# Reading a minibinder's interface with an atypical PilZ protein

A tyrosine sits near the end of a target helix, offering both an aromatic face and a hydroxyl group. It belongs to a cyclic di-GMP receptor atypical PilZ domain-containing protein from Pseudomonadota, approached here by a 64-residue helical minibinder. Every structure and effect on binding described below is computed, not measured.

Target: MVSTLSWQLNMQIKQLQVAYAPEHDRILMRINSAENQEVRVWLTRRMVRMLIPSLDEMMQKLLASDRPLNDEGRKALLEMSREVSLYSADFKSPFQDKNTTTPLGADPLLITQIELRPSGEAHNTDLVLKLVAGTGKGFEMRMAEQLQHGFADLLIKTCGQADWGLHFKSTSSIIERPETRHLN

Starting binder: DEDDLAIKKRAEKIKKYFKKIYKHSDPKNKKIALELIEEFIEKFVKIDPKLKEFFKDFKEFLEE

Modelled complex:
Amino acid sequence: MVSTLSWQLNMQIKQLQVAYAPEHDRILMRINSAENQEVRVWLTRRMVRMLIPSLDEMMQKLLASDRPLNDEGRKALLEMSREVSLYSADFKSPFQDKNTTTPLGADPLLITQIELRPSGEAHNTDLVLKLVAGTGKGFEMRMAEQLQHGFADLLIKTCGQADWGLHFKSTSSIIERPETRHLN
Amino acid sequence: DEDDLAIKKRAEKIKKYFKKIYKHSDPKNKKIALELIEEFIEKFVKIDPKLKEFFKDFKEFLEE
């Protein structure tokens, strides 16, 4: 895996964790780097409701950009790619939270704006996710295809725990994976 | 080996995805759809070599 430079210059995204926080009725998203930096954000129901379908649609377009598939074929391509990616993903390594610094603050940022865009490079399936709080603080992270699949899977499962009445097409697992709240 | 049933069920599910991709590909570019399916077969067999036997002659069951 190649680490993607985030909008914070020295942060290479290494691990991502999501968890539903019932007391806040929000998803806590934690992202760390090999340099012991950590970003913490709150994702609300409204943000996740927009993010998951947008992520899936963008991934379908990028995966099929040079392939002659209609809408149903593109969905099948995404589902197949997800099954392969999630089998290979490292869900076993624990999230590293010892002695981290928090360049955007220790308190999670409440995200109010999300932007998702392609990398802009030819024949590249990377996506850039931009998350911005109402304070103007935010960050970007570049996601290779495997991270995109892992992120979508974790969000969908965590939304199920939140009982928000959201309905997403979940990954149909053909290969068992260990349960986890984070992706490496 | 009790895993033989599980492998067969997994292979049938994967075949369903392959048929869906092939059925919905642009007729002018069926060769490209076949190349994509071959790429996924290689990826799945790398993960689980027991799947190899189930994808032998895959072009035949795509033409149904």

That tyrosine is the target's Y87. Its helix also presents A76, L77, M80 and V84 to the binder's first two helices, and is preceded by a loop spanning R67 to N70. All mutations are in the binder. Each mutant is compared with the baseline, the best design so far.

## The tyrosine and the neighbouring helix face

Q: What does D48->N do in the loop after helix 2?

A: It is expected to help greatly. D48 has no stable contact, whereas N48 rests against the target's Y87 and hydrogen-bonds to it. The binder's E2 now engages Y87 in both ways too. Removing the charge at 48 may let both residues approach the tyrosine. This mutant becomes the baseline.

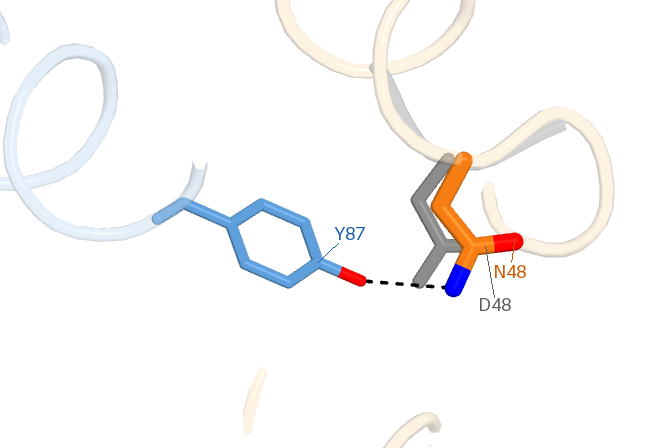
D48->N beside the target's Y87, with the old binder overlaid on the new pose; old side chains are gray, new ones orange and target residues blue. The close-ups each come from a single predicted structure, whose polar contacts are dashed; the description keeps to bonds found in a majority of the models.

Q: How does L36->I/F40->V fare in helix 2?

A: The pair is predicted to be deleterious. F40 spans the target's L77, M80, S81 and V84, but V40 reaches only M80. Position 36 keeps R67 and trades L77 for L69, while the binder's K13 loses its salt bridge to E83. Thinner hydrophobic coverage is a plausible cause.

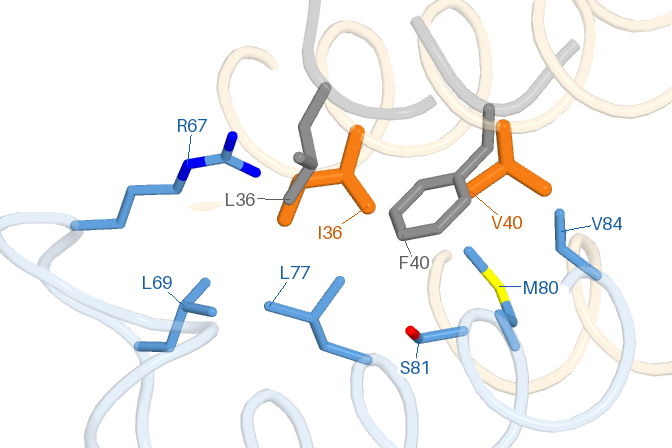
L36->I/F40->V with the target's R67, L69, L77, M80, S81 and V84.

Q: Does E2->I matter, so near the N-terminus?

A: It is expected to hurt badly. Glutamate touches and hydrogen-bonds to the target's Y87; isoleucine cannot form that side-chain bond and finds no lasting contact. This lone mutation suggests that the polar link matters.

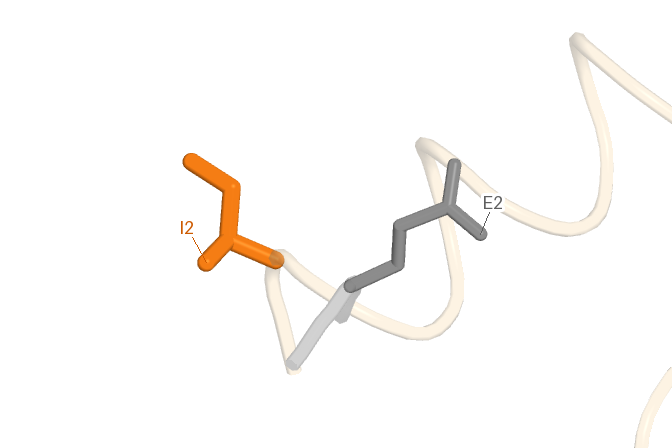
E2->I, with the old binder overlaid on the new pose and no target residue near enough to draw.

Q: What follows from H24->D/F40->L/F44->Y?

A: The prediction is strongly deleterious. In the baseline, H24 hydrogen-bonds to the target's N70 and lies beside E72, while both phenylalanines cover M80 and V84. Aspartate might repel E72 and leucine might cover less, but the mutant cannot be placed reliably, so the cause stays open.

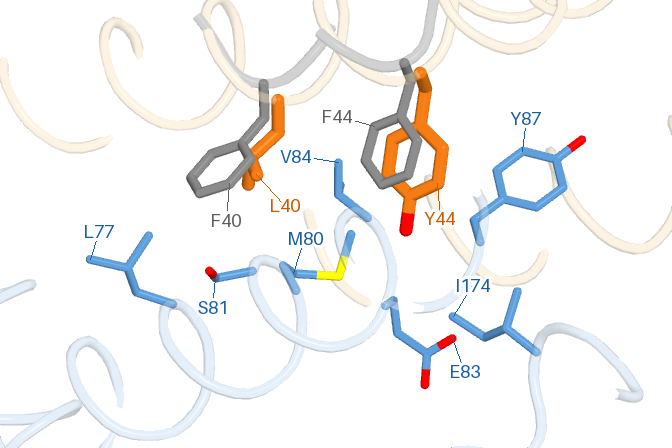
F40->L/F44->Y with target residues including L77, M80, V84 and Y87.

## The two ends of the site

Q: What about S25->I/N48->I/L51->D?

A: Together they are expected to hurt severely. Baseline S25 only grazes the target's P68 and L69, while N48 and L51 both meet Y87. The mutations remove a hydrogen-bonding amide and put a charge in place of a nonpolar contact. With no trustworthy pose, none can be singled out.

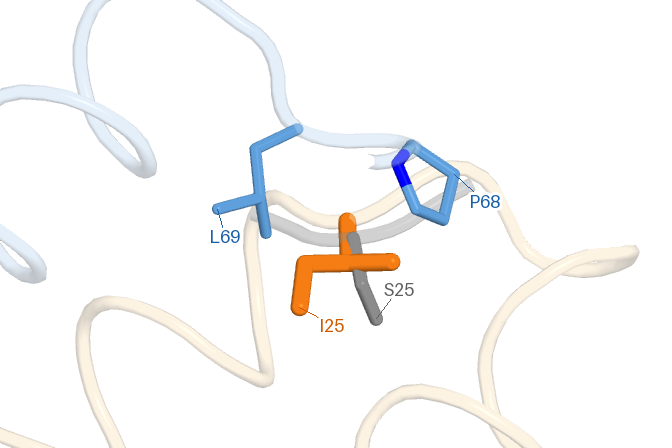
S25->I near the target's P68 and L69, with the mutant overlaid on the earlier pose.

Q: How does H24->S/I47->L compare?

A: It is predicted to be neutral, so the baseline stays. S24 gives up histidine's hydrogen bonds to the target's N70, and the binder's D26 lets go of P68. L47 keeps Y87 while exchanging S88 for V84. Either those loop contacts are dispensable or the two mutations offset each other.

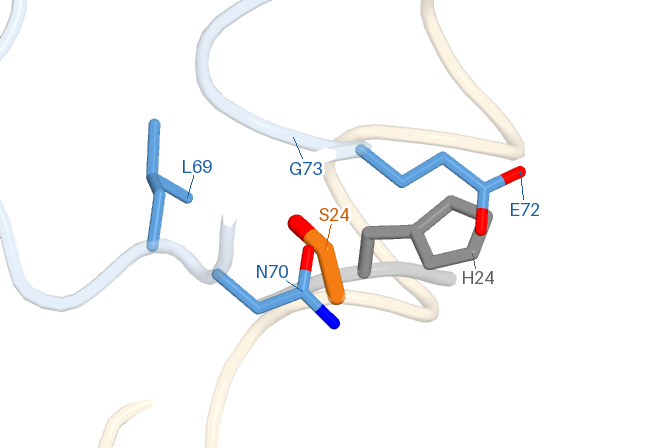
H24->S with the target's L69, N70, E72 and G73.

Q: Where does E2->L/F18->V/L51->D lead?

A: A strongly deleterious effect is predicted. Positions 2 and 51 both lose the target's Y87, and V18 hardly reaches M80, which phenylalanine contacts. The binder's R10 gains a hydrogen bond to Y87, apparently too little to compensate. The result echoes E2->I, though any of these mutations could contribute.

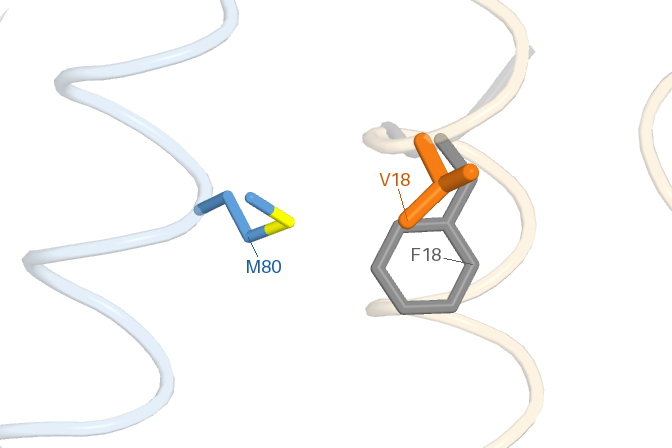
F18->V beside the target's M80.

## The central patch and its charged rim

Q: What happens with K13->R/F40->Y?

A: This pair is expected to help and is carried forward. R13 keeps the salt bridge to the target's E83, and Y40 covers L77, M80, S81 and V84 just as phenylalanine does. The binder's I14 gains contact with E83, while its E39 loses a salt bridge to R67. These contacts do not clearly explain the gain.

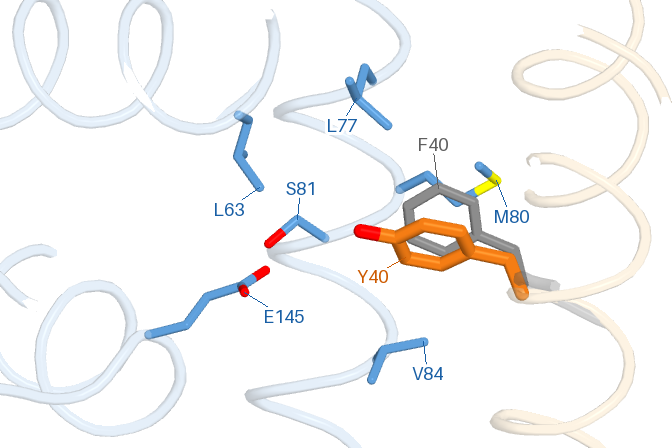
F40->Y among the target's L63, L77, M80, S81, V84 and E145.

Q: What is the effect of E2->Y/D26->E/L36->R?

A: It is predicted to be highly deleterious. Baseline E2 engages the target's Y87, D26 meets P68, and L36 lies against R67 and L77. Arginine at 36 could bring like charges together, but that is conjecture, since the modelled placement is unreliable.

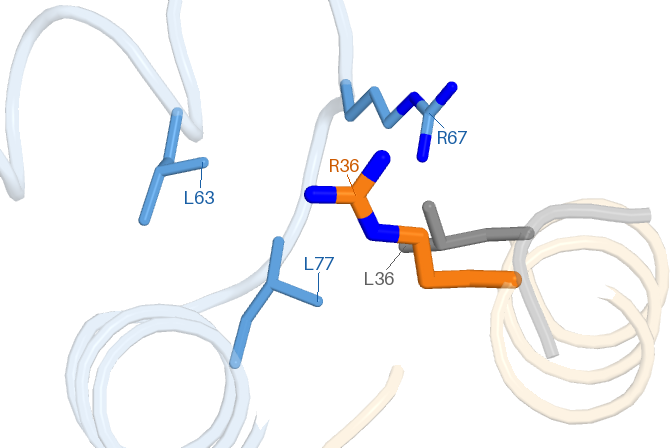
L36->R near the target's L63, R67 and L77.

Q: Does K20->M change anything in helix 1?

A: It is expected to make little difference and is not kept. K20 leans on the target's A76, while methionine merely brushes E72, G73 and A76. The added hydrophobicity seems to find little to cover.

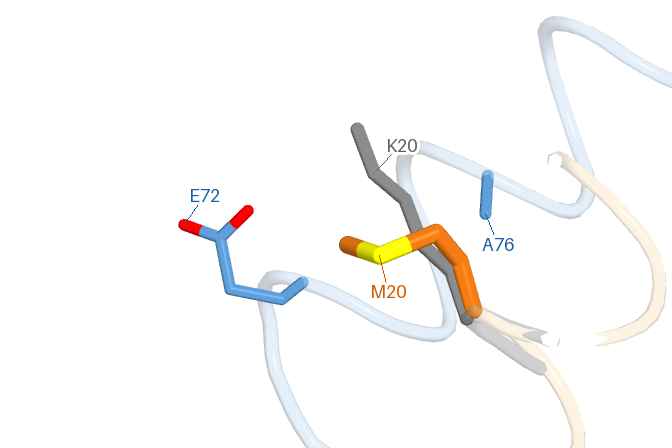
K20->M beside the target's E72 and A76.

Q: And K43->Y in helix 2?

A: This mutation is expected to hurt. Lysine lies against the target's V84, which tyrosine scarcely touches. A flexible chain may fit this edge better than a rigid ring.

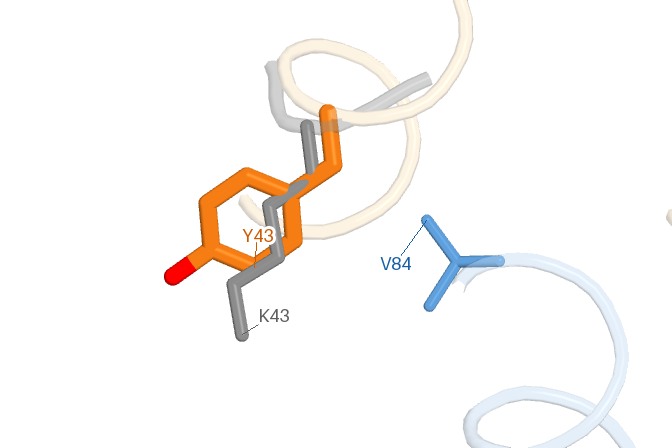
K43->Y next to the target's V84.

## Along the helices and toward the target's loop

Q: How does R13->K/I21->L/H24->N turn out?

A: The combination is predicted to be beneficial and becomes the baseline. The restored K13 still pairs with the target's E83. L21 keeps M80 and swaps A76 and L77 for G73, while N24 holds a backbone hydrogen bond to N70 and touches E72. The binder's K20 gains salt bridges to E72 and E79, which may outweigh lost contacts such as D26 with P68. No single mutation can take the credit.

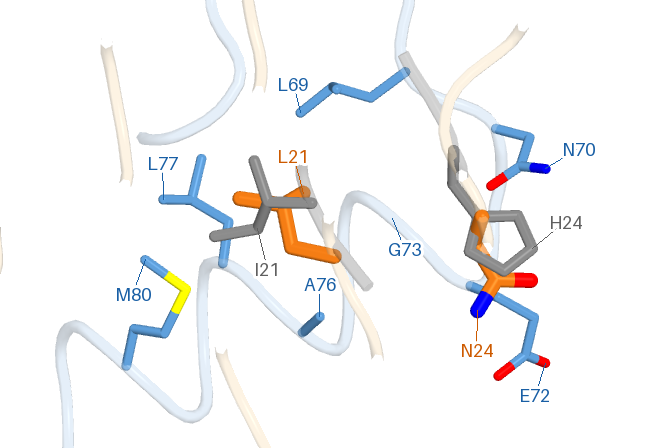
I21->L/H24->N with target residues including N70, E72, G73, A76 and M80.

Q: What comes of N24->L/F44->R?

A: It is expected to hurt heavily. Baseline N24 sits by the target's N70 and E72, and F44 against E83 and V84. A nonpolar group at the polar end or a charge near V84 could be responsible; the mutant's pose is too uncertain to tell.

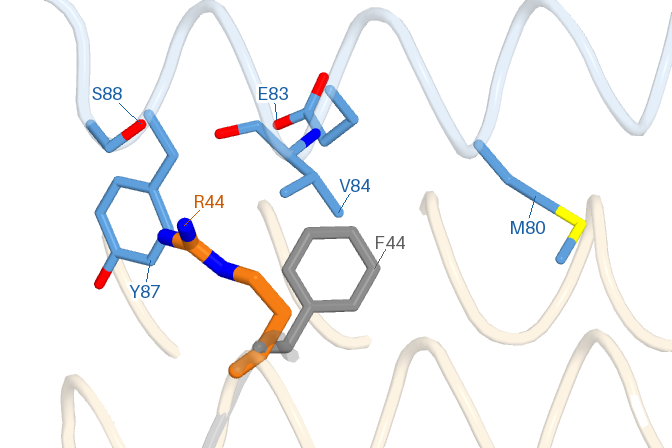
F44->R near the target's M80, E83, V84 and Y87, with the mutant overlaid on the earlier pose.

Q: What does K50->R do in helix 3?

A: The prediction is neutral, leaving the baseline in place. Neither side chain keeps steady contact with the target, and the charge is unchanged.

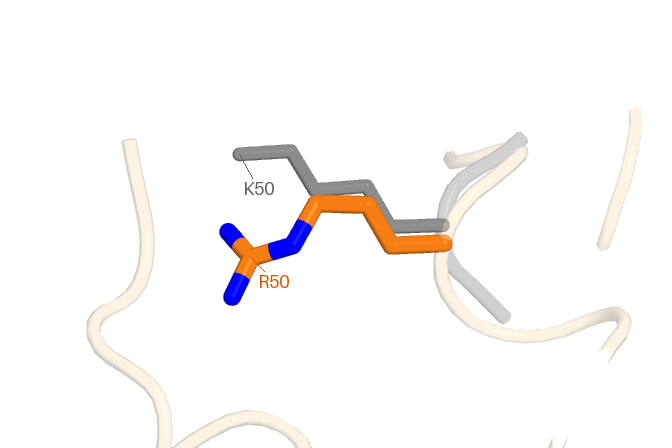
K50->R, with no target residue near enough to draw.

Q: How does Y40->N/N48->E fare?

A: It is predicted to be markedly deleterious. The binder shifts, and N40 retains only M80 from tyrosine's patch on the target. E48 touches Y87 without a hydrogen bond, and the binder's E2 loses Y87 altogether. New contacts with the target's R67, P68 and L69 apparently cannot compensate. As with D48, an acid here coincides with E2 being disengaged.

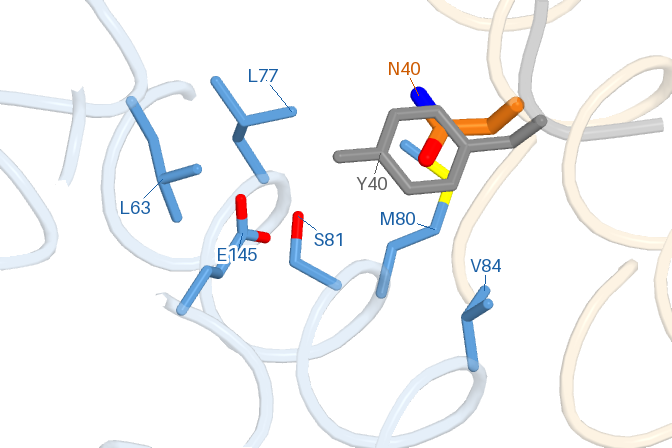
Y40->N among the target's L63, L77, M80, S81, V84 and E145.

## What this target wants

The best design carries I21->L/H24->N/F40->Y/D48->N. It is predicted to bind far better than the start, with a confidently modelled interface.

Final binder: DEDDLAIKKRAEKIKKYFKKLYKNSDPKNKKIALELIEEYIEKFVKINPKLKEFFKDFKEFLEE

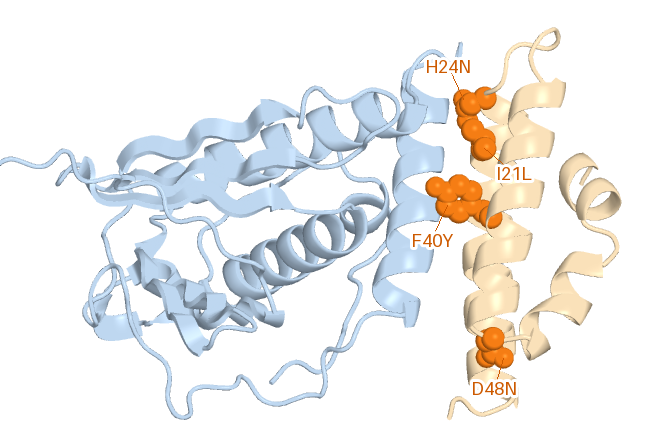
The whole final complex, with the target pale blue, the binder pale orange and side chains that differ from the start as orange spheres.

The predictions most clearly favor hydrogen-bonding partners for the target's Y87: glutamate at binder position 2 and a neutral amide at 48, with I47 and L51 as nonpolar neighbours. Over the target's L77, M80 and V84 they favor an aromatic residue at 40, supported by F18, L21, L36 and F44, although these positions change only in combinations.

At the rim, the favored design has a positive residue at 13 for the target's E83, lysine at 20 facing E72 and E79, and an uncharged polar residue at 24 near N70. The predictions argue against a hydrophobic residue at 2, an acid at 48, tyrosine at 43 and, less directly, smaller side chains at 40.